# Tuning a minibinder against a class I SAM-dependent methyltransferase

The target is a class I SAM-dependent methyltransferase from Alphaproteobacteria.

Target sequence, possibly a single domain of the protein: MSYDEIGAARYDDDPEHRLPPEEVETWLAVMTALAGKERPPARVLDIGAGTGLLTVALKAAGYAVSGLEPSGPMVERALERNPALRRHDFVVGASDDAALFAAGTFDWIVSRQVLCHLVDPHRAFSAWAGWLRPGGRVLLVDGFWRASDWPAAERARQPFAAVQSARPVAEALSSVGFEILRAGPFGELNLARAGLWPGTTPRYLVAARKGTPATGG

Starting minibinder, 67 residues: MDYEKLSDAEQAEQFSKTIRRLMNEDGVSPEQLKRAYLSPDGILEYTAADGRRVRTNLLTDIDEVID

Computed backbone of the complex, before any changes:
Amino acid sequence: MSYDEIGAARYDDDPEHRLPPEEVETWLAVMTALAGKERPPARVLDIGAGTGLLTVALKAAGYAVSGLEPSGPMVERALERNPALRRHDFVVGASDDAALFAAGTFDWIVSRQVLCHLVDPHRAFSAWAGWLRPGGRVLLVDGFWRASDWPAAERARQPFAAVQSARPVAEALSSVGFEILRAGPFGELNLARAGLWPGTTPRYLVAARKGTPATGG
Amino acid sequence: MDYEKLSDAEQAEQFSKTIRRLMNEDGVSPEQLKRAYLSPDGILEYTAADGRRVRTNLLTDIDEVID
């Protein structure tokens, strides 16, 4: 079920959805370490922006951030909670709808807790590759969820719902032309979270770069 | 059982469980743990809160003081 007004109002009560400042620092450090020219004020798409926690954090770090979120109630919650965000910072839509953005619009695509929900990762990643400029980057982060975390019908339709390594995600990105820069457990994020939230699920990341056309120089 | 035979998810779970204990129960600081060494076979070597060097086996969650 998509998030209605009640679900959106209570979304951040779940520790798995919270984004402490210590975790934000780990995202920013990875983005800085893996950036070529994609430094602030680089254009970032936050896929599955939710209540805007990562969106606002990236904007505060100097990025030009757009949020893509399928739930209108989640966007309204994001605007309520984050005065620095504006309505025009968001697009309401599905992450696999290639028509939502022009080709080459973004320098970075990030996602937090979206991979596990994808029904057709190839379709989604193809759309994302199109939205990135040549040489643009992704940083995709999700949990090592267990099969028991999901209703069986959802798990059956979601190839990444309960992955036990980053490899299937990395392979799917490679299949649409990404070069993998880093894939595996997100150790520094897991360290930052371990002392704050009892029992939260360890995270993994996949960071990758869209290929560039061959040029002189 | 060998730590290296665990899946990535299982290794990450053992890491997070051990780190949680070290920080919340044993008083080890995040700065001490950022300088820790983790071997491929799952032995975490770090400086404990009292300044002693410790090895913790991530598979068993058992600590061994080295000095």
């Amino acid at each position: 079920m998509s998030y209605d007004e009640i679900g959106a109002a209570r979304y951040d009560d779940d520790p798995e959805h919270r984004l402490p400042p210590e975790e934000v620092e780990t995202w920013l450090a990875v983005m800085t370490a893996l950036a070529g020219k994609e430094r602030p004020p680089a254009r970032v798409l936050d896929i599955g922006a939710g209540t805007g926690l990562l969106t606002v954090a990236l904007k505060a770090a100097g990025y030009a951030v757009s949020g893509l979120e399928p739930s209108g109630p989640m966007v309204e919650r994001a605007l309520e909670r984050n005065p620095a965000l504006r309505r025009h910072d968001f697009v309401v839509g599905a992450s696999d709808d290639a028509a939502l953005f022009a080709a080459g619009t973004f320098d970075w695509i990030v996602s937090r807790q979206v991979l596990c929900h994808l029904v057709d990762p190839h379709r989604a990643f193809s759309a994302w590759a199109g939205w990135l400029r040549p040489g643009g980057r992704v940083l995709l982060v999700d949990g090592f969820w267990r099969a028991s975390d999901w209703p069986a019908a959802e798990r059956a339709r979601q190839p990444f719902a309960a992955v036990q390594s980053a490899r299937p995600v990395a392979e799917a990105l490679s299949s649409v032309g990404f070069e993998i820069l880093r894939a595996g457990p997100f150790g520094e994020l897991n360290l930052a979270r371990a002392g704050l939230w009892p029992g939260t699920t360890p995270r993994y990341l996949v960071a990758a770069r869209k290929g560039t056309p061959a040029t002189g120089g | 059982m060998d730590y290296e035979k665990l899946s990535d998810a299982e290794q990450a779970e053992q890491f997070s469980k051990t780190i949680r204990r070290l920080m919340n129960e044993d008083g080890v600081s995040p700065e001490q743990l950022k300088r820790a060494y983790l071997s491929p076979d799952g032995i975490l070597e770090y400086t404990a809160a009292d300044g002693r060097r410790v090895r913790t086996n991530l598979l068993t969650d058992i600590d061994e003081v080295i000095d």

Every structure and binding outcome here is a computational prediction, and none comes from a laboratory measurement.

## Along the binder's first helix

Round 1. What happens when the binder takes D8Y and R20N, at opposite ends of its first helix?

Result: Predicted affinity falls sharply, and the starting design remains the incumbent. Binder D8 rests against target F144, S165 and P185 and shares a backbone hydrogen bond with target Q164, while binder R20 lies against target A194 and P198. The variant cannot be placed reliably on the target. A bulky tyrosine may crowd the first site, but the effects of the two mutations cannot be separated.

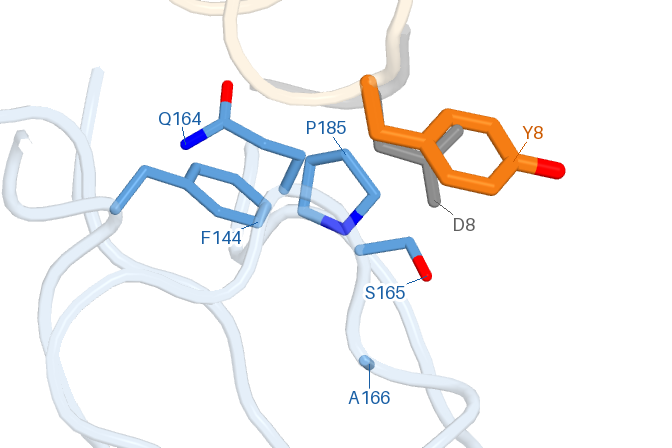
D8Y is overlaid on the earlier design's pose near target F144, Q164, S165 and P185, with the old side chain gray, the new one orange and target residues blue. These views use one predicted model apiece and draw its polar contacts as dashes; the text follows the consensus of the predictions, so the two can differ.

Round 2. How does M23R, farther along the same helix, fare?

Result: The modelled interaction gets weaker. Binder M23 only grazes target L191 and G195, and the arginine variant has no dependable binding geometry. A charged group may be a poor substitute for methionine beside this nonpolar surface.

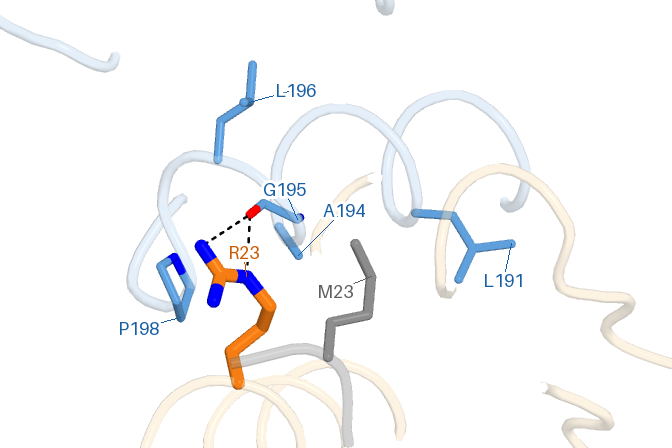
M23R is shown with target L191, A194, G195 and P198.

Round 3. What does D8E, which lengthens an acidic side chain by one carbon, do?

Result: Predicted affinity is far higher, and this variant becomes the incumbent. Binder E8 keeps the aspartate's contacts and adds a hydrogen bond to the backbone of target A166. The extra reach probably lets the carboxylate meet a backbone NH group. Elsewhere, binder A12 now meets target P185, and binder F15 meets target G187 and N190, suggesting a more snugly seated helix.

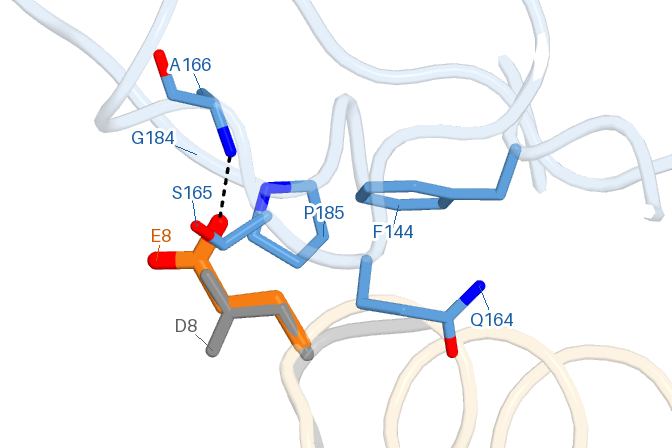
D8E is shown among target F144, Q164, S165, A166 and P185.

Round 4. With E8 in place, what comes of shortening two side chains through I19V and R20A?

Result: The pair is predicted to boost binding, and both mutations carry forward. Binder V19 holds on to target L191 but gives up the isoleucine's contact with target A194. Binder A20 lies against target A194 and P198, whereas the incumbent's R20 reaches only the proline. Smaller residues may let the helix nestle closer, though neither mutation can be credited alone.

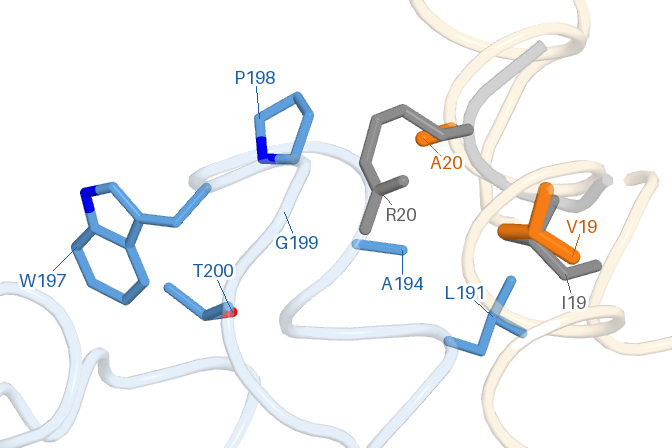
I19V and R20A appear beside target L191, A194 and P198.

## Around target F144 and Q164

Round 5. How does the first helix respond to the larger hydrophobic side chain of A12I?

Result: There is a large predicted loss. Binder A12 tucks its methyl group against target F144, P185 and P202. With isoleucine, no trustworthy arrangement of the complex emerges, plausibly because a branched side chain cannot fit among those rings.

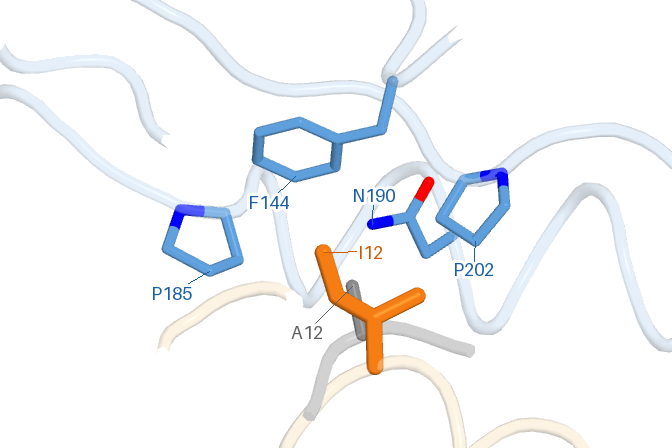
A12I is shown with target F144, P185, N190 and P202.

Round 6. What about A12L, which branches farther from the backbone?

Result: Predicted affinity again drops steeply. The alanine's fit against target F144, P185 and P202 gives way to an uncertain placement of the binder. Leucine is comfortable in helices, so size looks a likelier problem than helix formation.

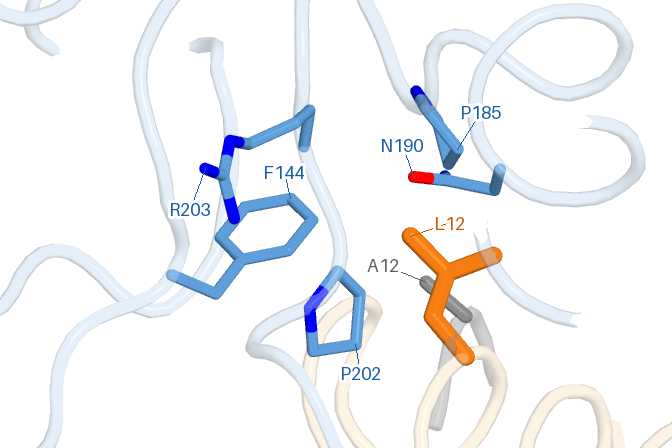
A12L appears near target F144, P185, P202 and R203.

Round 7. What is the effect of S7N, in the loop just before the first helix?

Result: Predicted affinity is essentially unchanged, and the incumbent keeps S7. Serine and asparagine both merely brush target Q164, consistent with a peripheral position where either small polar residue will do.

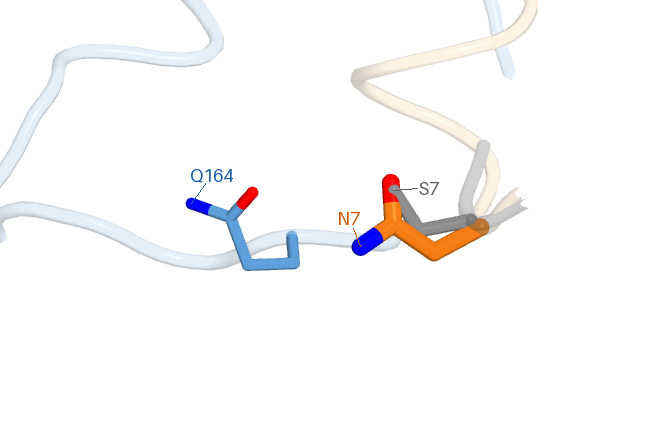
S7N is shown next to target Q164.

Round 8. What follows when A9W puts an aromatic side chain near the start of the helix?

Result: The modelled interaction gets much weaker. Binder A9 sits against target F144 and Q164, close enough to share a backbone hydrogen bond with the latter. The tryptophan variant has no clear docking position, and its bulk may prevent that close approach.

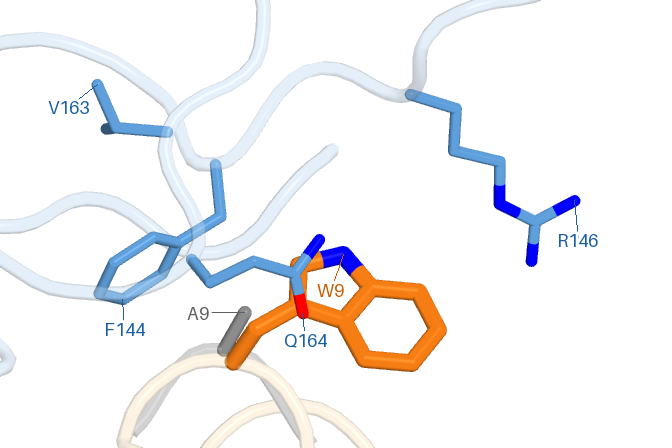
A9W is shown with target F144, R146, V163 and Q164.

Round 9. How do A9Q and A20V perform together?

Result: Predicted affinity is lower, so both alanines stay. Binder Q9 retains the alanine's contacts and adds a hydrogen bond to the backbone of target F144, while binder V20 still meets target A194 and P198. These contacts do not explain the loss, which could come from either mutation.

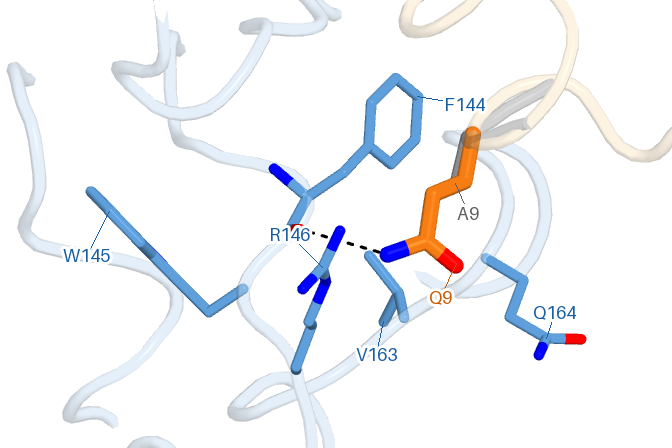
A9Q appears beside target F144, W145, R146 and Q164.

Round 10. What do two tyrosines, S7Y and A20Y, bring?

Result: They are predicted to diminish binding. Binder Y7 finds no lasting partner where serine brushes target Q164, and binder Y20 keeps target P198 but loses A194. Binder M23 also loses target A194, while binder Y37 picks up target G187, E188 and L191. Added bulk may tilt the binder, although neither tyrosine is tested alone.

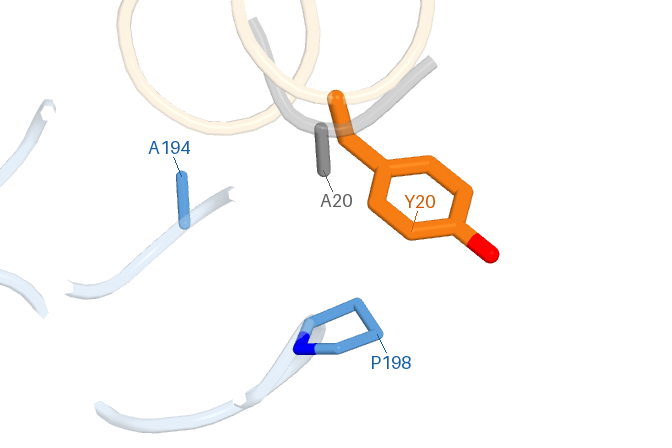
A20Y is shown with target A194 and P198.

Round 11. What happens when E13A removes a charge from the first helix?

Result: Predicted affinity holds about level, and E13 stays in the incumbent. The glutamate forms a salt bridge with target R146, whereas alanine only skims target P202. The bridge seems to add little overall, perhaps because pairing the charges barely repays the cost of drawing them away from water.

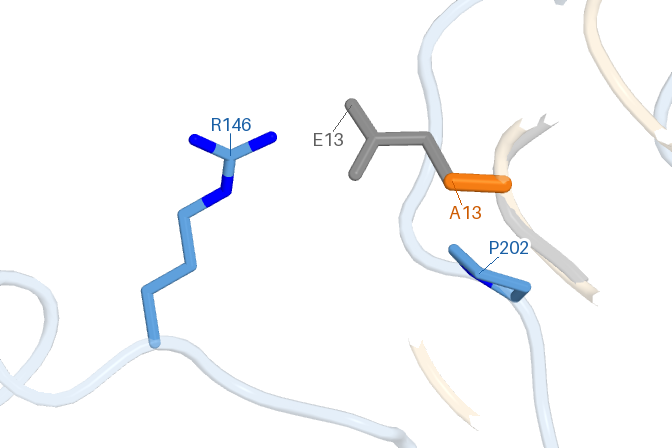
E13A appears near target R146 and P202.

Round 12. How does A12V, a smaller step up from alanine, compare?

Result: Predicted affinity is much lower. Binder V12 touches target F144, P185 and P202, just as alanine does. Elsewhere, binder S7 settles against target Q164 and binder F15 loses target L191. Even valine may wedge the helix out of its preferred position, so keeping the same neighbors need not mean keeping the same fit.

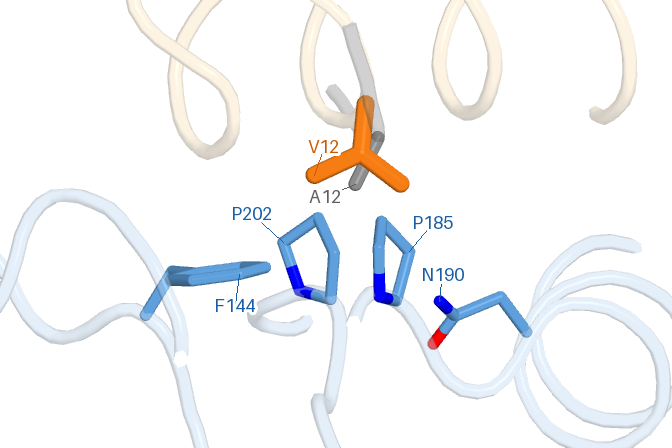
A12V is shown among target F144, P185, N190 and P202.

## Both binder helices and the surface around target L191

Round 13. What does P30Y do in the binder's second helix?

Result: Predicted affinity rises, and Y30 joins the incumbent. Proline makes only glancing contact with target L191, while tyrosine lies against target E22, L191 and A192. Its ring probably covers nonpolar surface beyond the proline's reach, with a hydroxyl suited to the more polar surroundings of the glutamate.

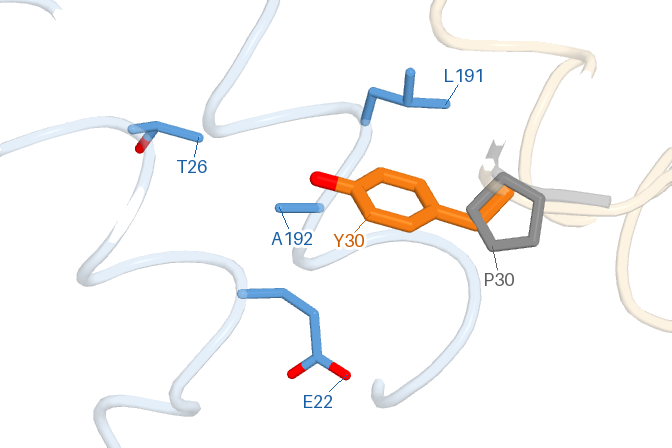
P30Y is shown with target E22, T26, L191 and A192.

Round 14. Back on the first helix, how does the polar mutation A12N fare?

Result: The predicted loss is large. Where alanine fits against target F144, P185 and P202, asparagine leaves the binder without a convincing placement. It is larger, like the other replacements tried here, and burying its amide may carry a further cost.

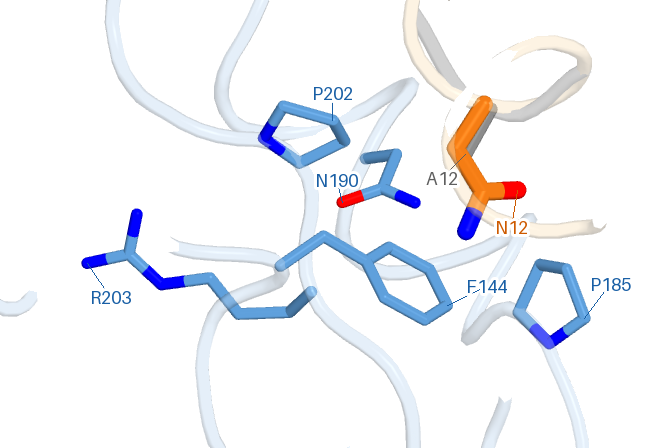
A12N is overlaid on the earlier design's pose beside target F144, P185, N190 and P202.

Round 15. What is the effect of K34H on the second helix?

Result: The modelled interaction weakens. Binder K34 lightly touches target L191, and histidine makes similarly faint contact with target E188 and L191. The cost may be indirect, since binder N24 loses its contact with target G195 and binder Y30 loses target E22.

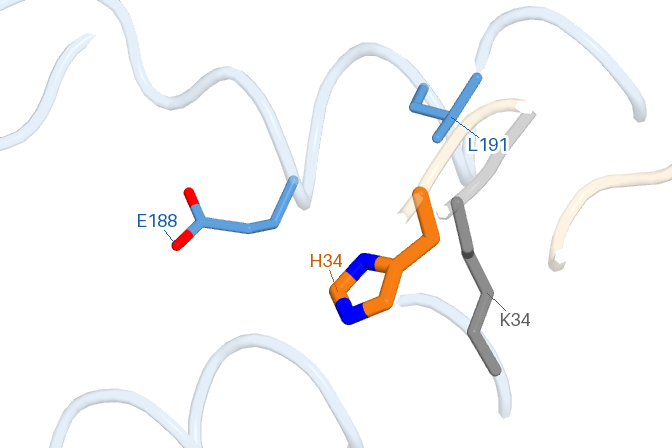
K34H appears next to target E188 and L191.

Round 16. What comes of combining E8D, a return to the starting residue, with K34I?

Result: Predicted affinity falls. Binder D8 still rests on target F144, S165 and P185, but the hydrogen bonds to target Q164 and A166 disappear. Binder I34 sits more firmly than lysine, against target E188 and L191, while binder N24 again loses target G195. Round 3 makes the shorter acid a likely cause, leaving the isoleucine's own effect unknown.

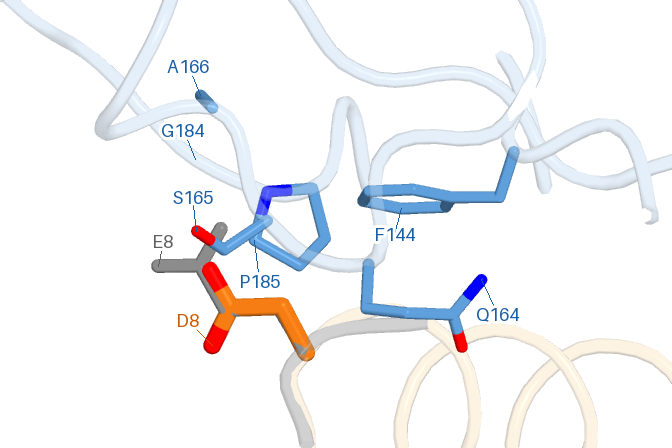
E8D is shown with target F144, Q164, S165, A166 and P185.

Round 17. How does the first helix take A12K together with V19Y?

Result: The pair is predicted to diminish binding greatly, and the incumbent stands. Binder A12 ordinarily meets target F144, P185 and P202, and binder V19 meets target L191, but this variant cannot be positioned with any certainty. Lysine's size and charge could be enough to explain the loss, given the other results at position 12, so little can be concluded about V19Y.

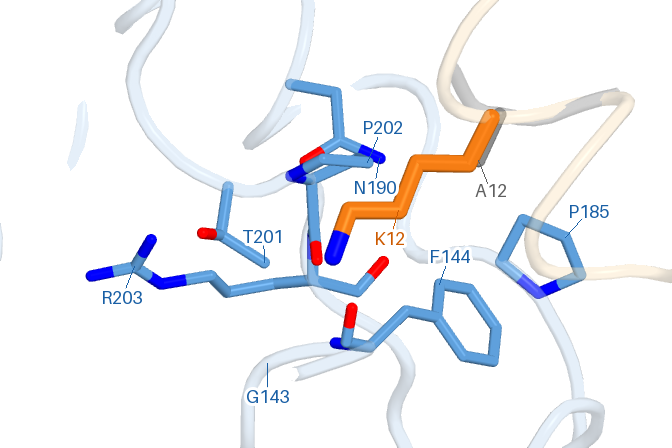
A12K is overlaid on the earlier design's pose among target F144, P185, N190, P202 and R203.

## The whole interface

The best design overall is the one from round 13. It carries D8E, I19V, R20A and P30Y, and its predicted affinity is far higher than that of the starting design.

Final sequence: MDYEKLSEAEQAEQFSKTVARLMNEDGVSYEQLKRAYLSPDGILEYTAADGRRVRTNLLTDIDEVID

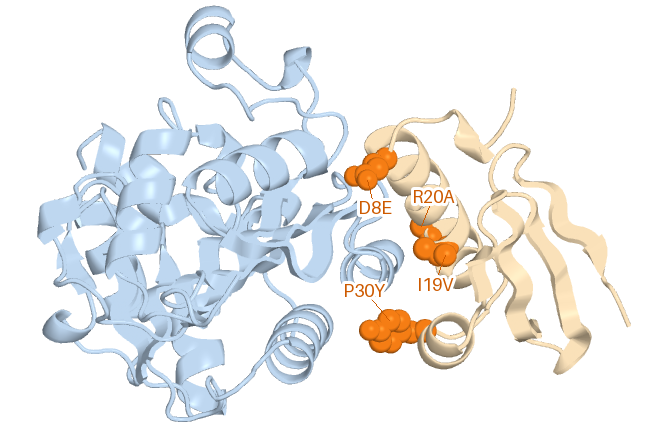
The final complex is shown with the target pale blue, the binder pale orange and the side chains that differ from the start as orange spheres.

The predictions favor a first helix that lies close to the target, anchored by glutamate at binder position 8, which reaches the backbone of target A166 where aspartate does not. They also favor alanine at binder positions 9 and 12, against target F144. Position 12 is the clearest constraint, as every larger residue tried there comes with a large predicted loss. Tryptophan at position 9 is similarly costly.

Farther along, the predictions favor compact nonpolar residues facing target L191, A194 and P198, with binder V19 and A20 supported as a pair. Methionine is preferred to arginine at binder position 23. Binder F15 and L33 add hydrophobic contact with target L191, and binder N24 hydrogen-bonds to the backbone of target G195, though none of these three is varied.

On the second helix, the predictions favor tyrosine at binder position 30, spanning target E22, L191 and A192, and lysine over histidine at binder position 34. The mutations S7N and E13A make little difference. The main thing to avoid is extra bulk where the first helix approaches target F144, even when the larger side chain keeps the old contacts.